Client: A phenylalanine sits amid the strands of my target, an NlpE-like protein from Arenicella xantha, touching both CDR1 and CDR3 of my nanobody.

The target: MLFAGCTHHDAEVSVPSHWRYDTEEFSFGLQIIDEENCIAYAIHHERDGVGSDCKYQVKGNNYLVMGIKSDDSLHEPEYYKYIPEKQIFRYILEEGSETTMFELKEIEN

The starting nanobody: QVQLVESGGALVQPGGSLRLSCAASGFPVEFISSRWYRQAPGKEREWVAGMGRGGGRISYEDSVKGRFTISRDDARNTVYLQMNSLKPEDTAVYYCNVYLFVDYWGQGTQVTVSS

Consultant: That is target Phe28. Numbering is sequential along each chain, without an antibody scheme. All structures and outcomes here are predictions, with no measured affinities behind them. Every edit is to the nanobody's baseline, its best design so far, which changes only when I say so.

Client: Is binding lost with histidine in place of Phe27, glycine in place of Arg53 and serine in place of Phe101? Both phenylalanines touch target Phe28 and Ala42; Arg53 pairs with target Glu78.

Consultant: Yes, predicted binding declines sharply, and no reliable pose emerges. Losing two greasy rings and a salt bridge together is probably too much.

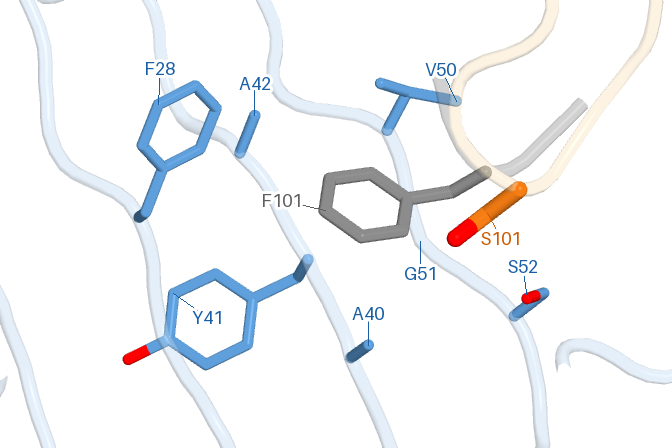
Serine in place of Phe101, overlaid on the earlier pose near target Phe28, Ala42 and Val50 (old side chain gray, new orange, target blue). Here and below, any dashes link polar atoms that lie close in one sampled model; the text goes by what most predictions agree on, which may be fewer bonds.

Client: Can I safely order serine in place of Gly56, which grazes target Leu93, and tyrosine in place of Phe101, which lies against target Ala40, Tyr41 and Ala42?

Consultant: Yes, predicted binding improves, making this the baseline. Tyr101 keeps those three contacts, though it leaves target Phe28, Val50 and Ser52, and Ser56 still only grazes Leu93. The contacts don't explain the gain.

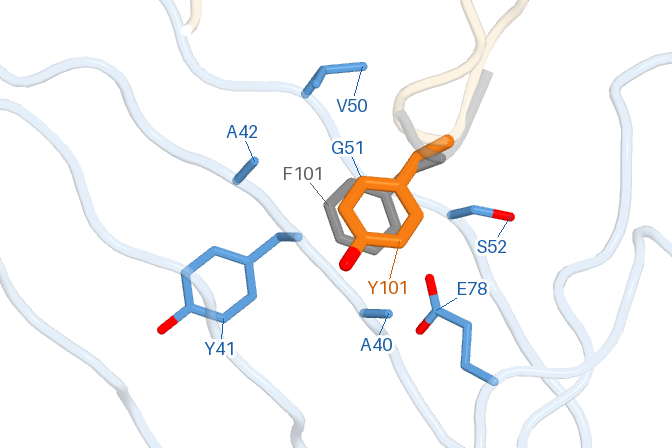
Tyrosine in place of Phe101, with target Ala40, Tyr41, Ala42 and Glu78.

Client: Would arginine in place of Phe27, arginine in place of Gly54 and asparagine in place of Asp103 hurt? Phe27 meets target Phe26, Phe28 and His44; the others hardly reach the target.

Consultant: Yes, badly, the predictions say, leaving no dependable pose. A charge among those rings is the likeliest cause.

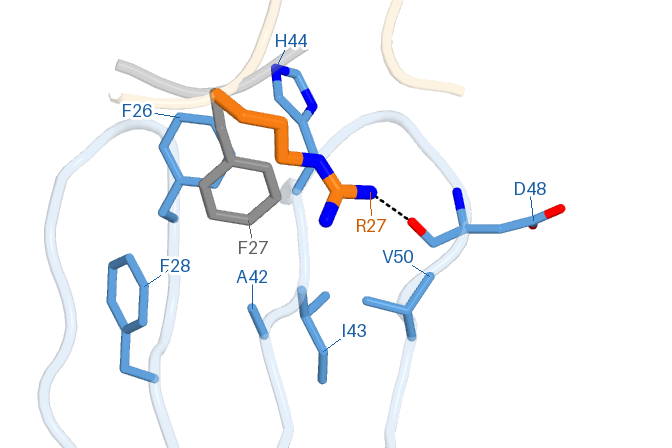
Arginine in place of Phe27, with target Phe26, Phe28 and His44.

Client: Do leucine in place of Arg57 and lysine in place of Tyr101 beat the baseline? Arg57 hydrogen-bonds to target Leu93's backbone; Tyr101 covers target Ala40 to Ala42.

Consultant: No, predicted binding falls steeply, with no settled pose. Leucine cannot make that bond, and lysine probably suits the alanine patch poorly.

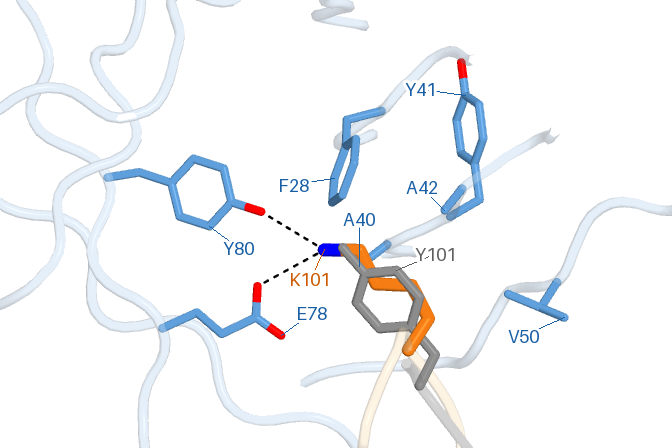
Lysine in place of Tyr101, with target Ala40, Tyr41 and Ala42.

Client: With tryptophan in place of Arg57, that same hydrogen-bond donor, and glutamate in place of Tyr99, which rests on target His75, would binding suffer?

Consultant: Yes, heavily in the model. Trp57 merely brushes target Glu76. Glu99 hydrogen-bonds to His75 but sits near Glu76, where like charges may repel.

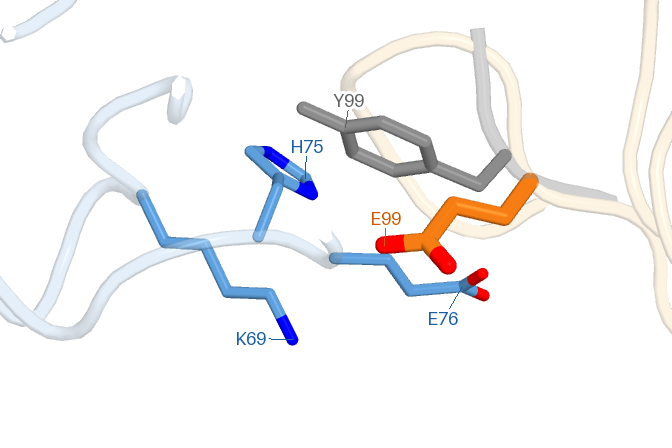
Glutamate in place of Tyr99, with target His75 and Glu76.

Client: Is binding lost with isoleucine in place of Tyr99, on target His75, and arginine in place of Leu100, against target Phe28, Ala42 and Val50?

Consultant: Yes, the predicted loss is large, and the pose becomes uncertain. Burying arginine on that nonpolar patch is probably costly.

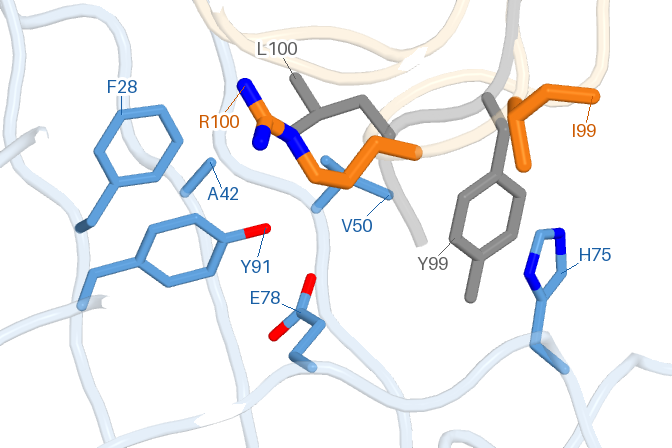
Arginine in place of Leu100 and isoleucine in place of Tyr99, overlaid on the earlier pose near target Phe28, Val50 and His75.

Client: Can I safely order methionine in place of Phe31 and tryptophan in place of Arg53? Phe31 nestles among target Phe26, Phe28, Met101 and Phe102; Arg53 pairs with target Glu78.

Consultant: No, binding likely drops a long way, and no convincing pose remains. Losing either the ring packing or the charge pair could account for it.

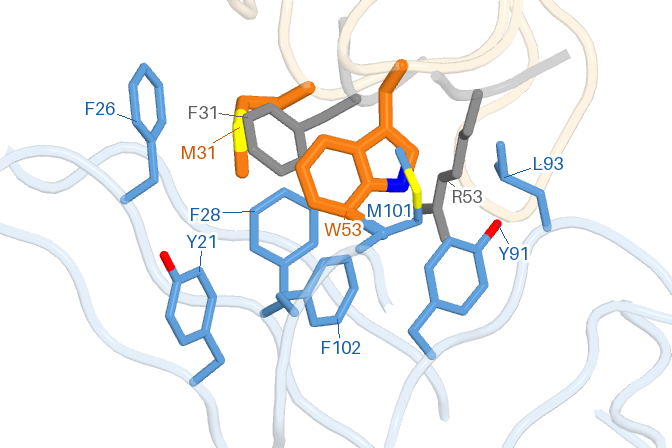
Tryptophan in place of Arg53 and methionine in place of Phe31, with target Phe26, Phe28, Tyr91 and Met101.

Client: Would phenylalanine in place of Tyr99, on target His75, and valine in place of Leu100, on target Phe28, Ala42 and Val50, hurt?

Consultant: No, they should help, and this becomes the baseline. Phe99 adds target Ile68, while Val100 touches its patch only lightly. Tyr101 gains Ile68 and a hydrogen bond to target Glu78, and Arg57 pairs with target Glu76. Slimmer side chains may let the loop settle differently.

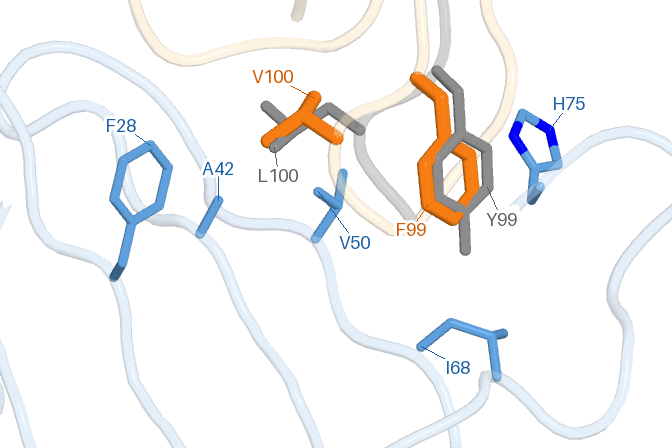
Valine in place of Leu100 and phenylalanine in place of Tyr99, with target Phe28, Val50, Ile68 and His75.

Client: Do leucine in place of Ser56, histidine in place of Arg57 and arginine in place of Asp103 improve on that? The originals respectively touch target Glu94, pair with target Glu76 and hydrogen-bond to target His75.

Consultant: No, modelled binding declines greatly. Leu56 adds target Leu93 and Arg103 meets target Leu74, but the salt bridge and hydrogen bond vanish, probably outweighing the new packing.

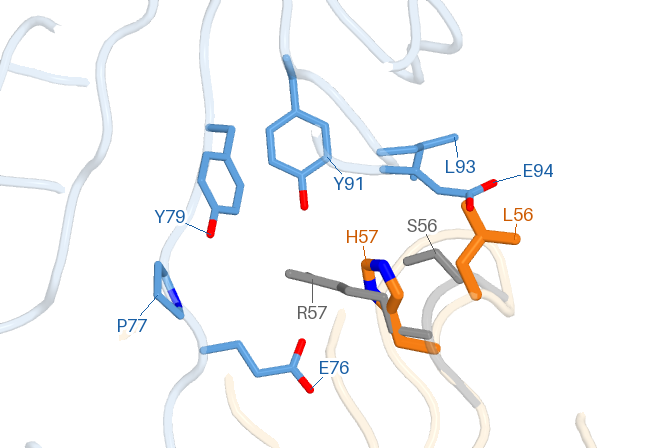
Histidine in place of Arg57 and leucine in place of Ser56, with target Glu76, Leu93 and Glu94.

Client: With isoleucine in place of Val102, on target Val50, and glutamine in place of Asp103, bonded to target His75, would binding suffer?

Consultant: Yes, it is expected to. Ile102 keeps Val50, but Gln103 finds no lasting partner, so the lost bond may be responsible.

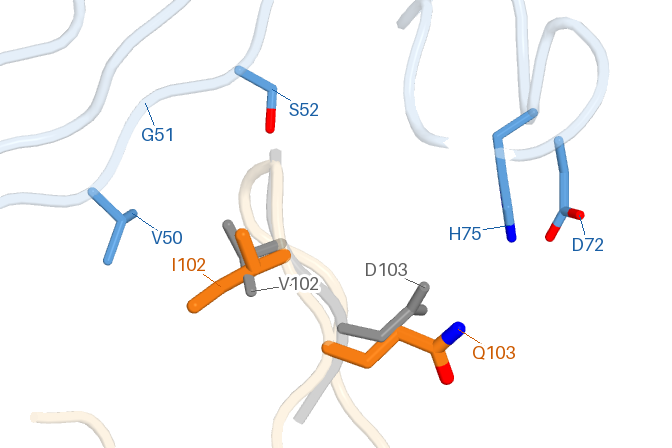
Glutamine in place of Asp103 and isoleucine in place of Val102, with target Val50 and His75.

Client: Is binding lost with alanine in place of Ser34, which has no stable contact, and leucine in place of Val100, lightly touching target Phe28, Ala42 and Val50?

Consultant: Yes, predicted binding declines. Ala34 stays clear, and Leu100 presses on Ala42 and Val50. Arg57 loses a bond to target Pro77's backbone, so the added bulk may shift the pose.

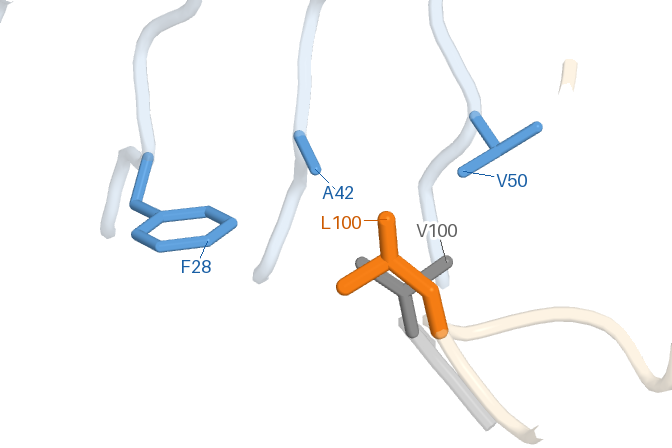
Leucine in place of Val100, with target Phe28, Ala42 and Val50.

Client: Can I safely order isoleucine in place of Glu30, on target Met101, and valine in place of Gly54, grazing target Leu93 and Met101?

Consultant: No, binding likely drops sharply, with no trustworthy pose. The CDR2 turn may need glycine's flexibility, though neither edit appears alone.

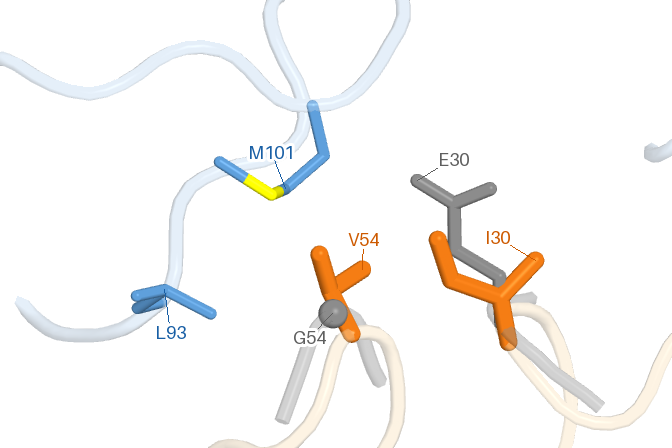
Valine in place of Gly54 and isoleucine in place of Glu30, with target Leu93 and Met101.

Client: Would tryptophan in place of Gly26, leucine in place of Ile32 and threonine in place of Ser33 hurt? Only Gly26 has a steady contact, a backbone hydrogen bond to target His44.

Consultant: No, they should help, and all three enter the baseline. Trp26 skims target His44 and Arg47, Thr33 skims target His75, and Leu32 stays clear. Such light contacts leave the gain unexplained.

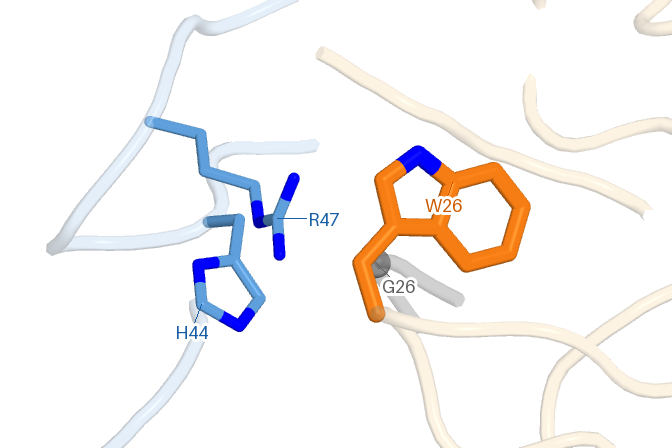
Tryptophan in place of Gly26, with target His44 and Arg47.

Client: Do glycine in place of Trp26, arginine in place of Phe99 and phenylalanine in place of Tyr101 improve binding? Trp26 skims target His44, Phe99 spans target Ile68 to Ser70 and His75, and Tyr101 bonds to target Glu78.

Consultant: No, predicted binding is far weaker. Arg99 holds only His75, and Phe101 lacks the hydroxyl for Glu78. Both lose Ile68, probably loosening CDR3.

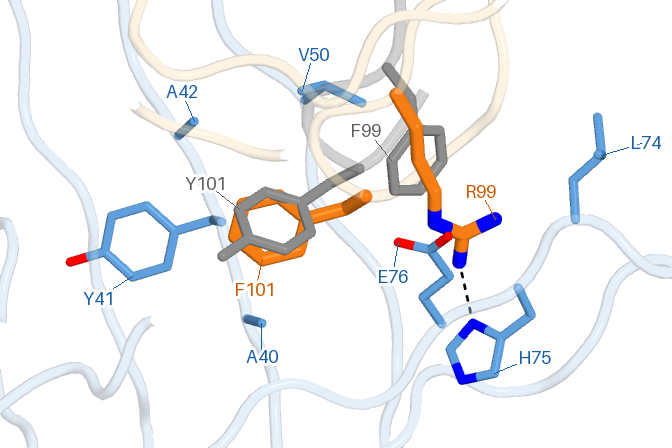
Phenylalanine in place of Tyr101 and arginine in place of Phe99, with target Ala40, Tyr41 and His75.

Client: Would binding suffer with those same two CDR3 edits, plus serine in place of Arg57, the partner of target Glu76?

Consultant: Yes, severely in the model. Ser57 loses the salt bridge and Arg99 only brushes the target. Two large losses sharing the CDR3 pair cast suspicion on it.

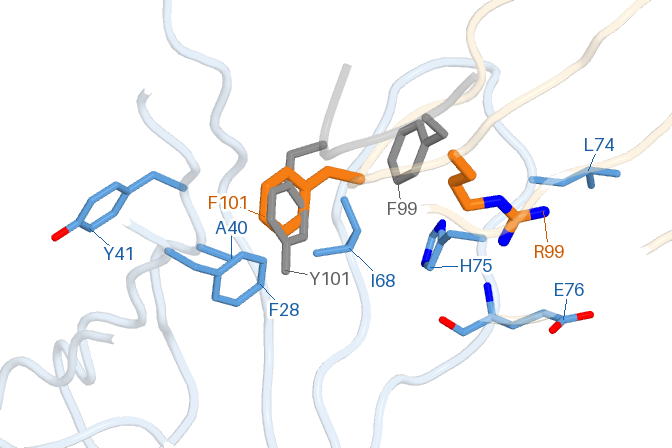
Phenylalanine in place of Tyr101 and arginine in place of Phe99, with target Tyr41, Ile68 and His75.

Client: Is binding lost with glycine in place of Trp26, alanine in place of Ser56 and lysine in place of Val102? They touch target His44 (lightly), Leu93 and Val50 respectively.

Consultant: No, predicted binding is about the same, so the baseline stays. Ala56 adds target Glu94, and Lys102 still meets Val50, perhaps through its carbon chain. Trp26 appears dispensable.

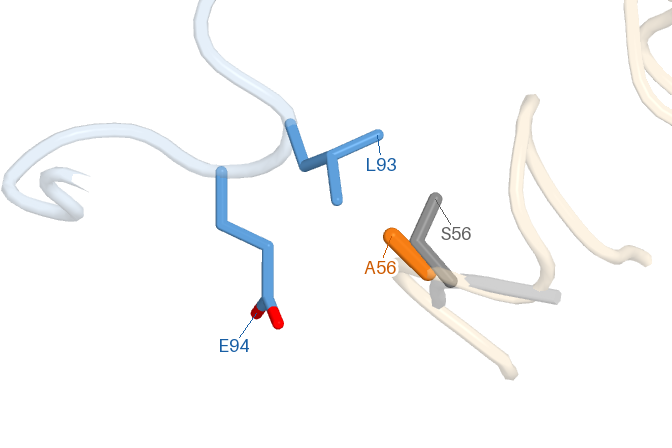
Alanine in place of Ser56, with target Leu93 and Glu94.

Client: Can I safely order proline in place of Gly54, grazing target Met101, and serine in place of Val102, on target Val50?

Consultant: No, binding likely drops greatly. Both new residues touch those partners, but Glu30 loses Met101 and Arg57 loses target Glu94. Proline may distort the turn.

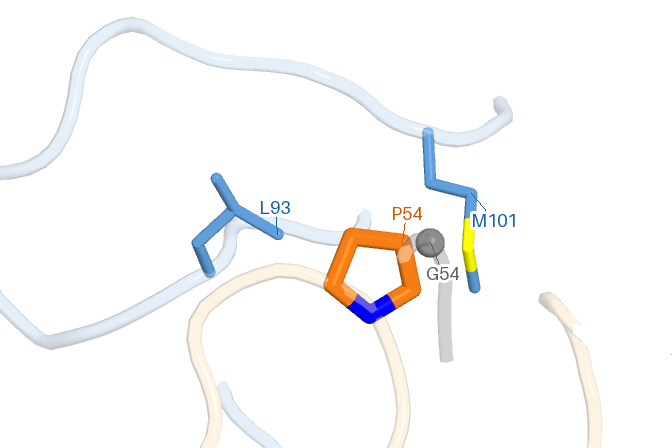
Proline in place of Gly54, with target Leu93 and Met101.

Client: Would isoleucine in place of Val29, serine in place of Arg57 and leucine in place of Val100 hurt? Val29 has no stable contact, Arg57 pairs with target Glu76, and Val100 touches target Phe28.

Consultant: Yes, they likely would. Leu100 trades Phe28 for target Ala42 and Val50, and Ser57 gives up the salt bridge; either could be responsible.

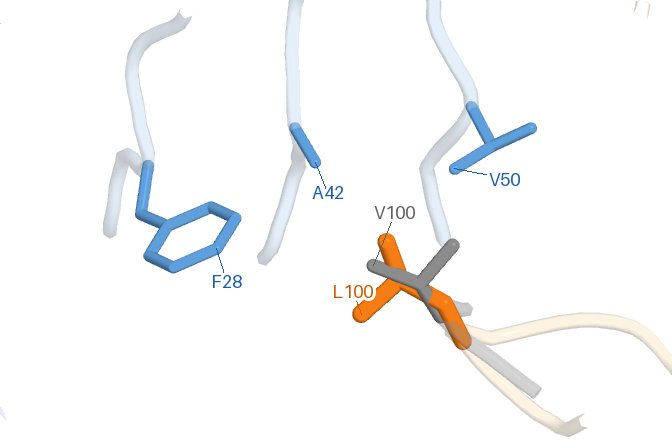
Leucine in place of Val100, with target Phe28, Ala42 and Val50.

Client: Which design is best overall?

Consultant: The one carrying Trp26, Leu32, Thr33, Ser56, Phe99, Val100 and Tyr101. It is predicted to bind far better than the start, with moderate confidence in its interface.

Its sequence: QVQLVESGGALVQPGGSLRLSCAASWFPVEFLTSRWYRQAPGKEREWVAGMGRGGSRISYEDSVKGRFTISRDDARNTVYLQMNSLKPEDTAVYYCNVFVYVDYWGQGTQVTVSS

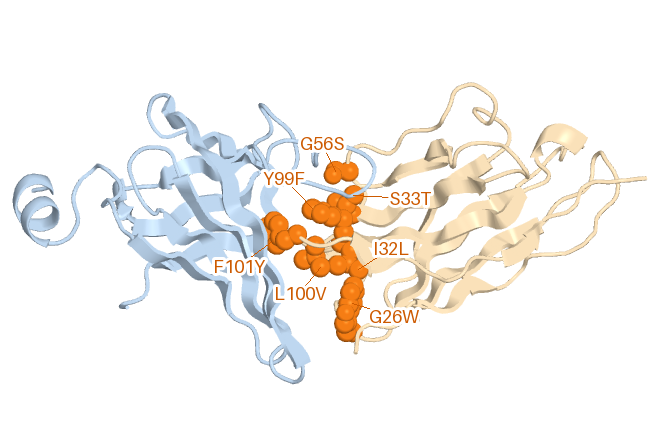
The final complex, target pale blue and nanobody pale orange, with side chains changed from the start as orange spheres.

Client: What does this target want from a binder?

Consultant: The predictions favor nanobody Phe27 and Phe31 against target Phe26 and Phe28. In CDR3, they favor phenylalanine at 99 for target Ile68 and His75, compact valine at 100, tyrosine at 101 to cover target Ala40 to Ala42 and reach Glu78, and aspartate at 103 for hydrogen bonds. In CDR2, they favor Arg53 and Arg57 opposite target Glu78 and Glu76, with glycine at 54. Nanobody positions 26, 56 and 102 seem more forgiving.

Edits always came in groups, so individual roles are inferred. The pattern argues against charged residues at nanobody positions 27 and 99 to 101, replacing Gly54, or giving up either of those arginines.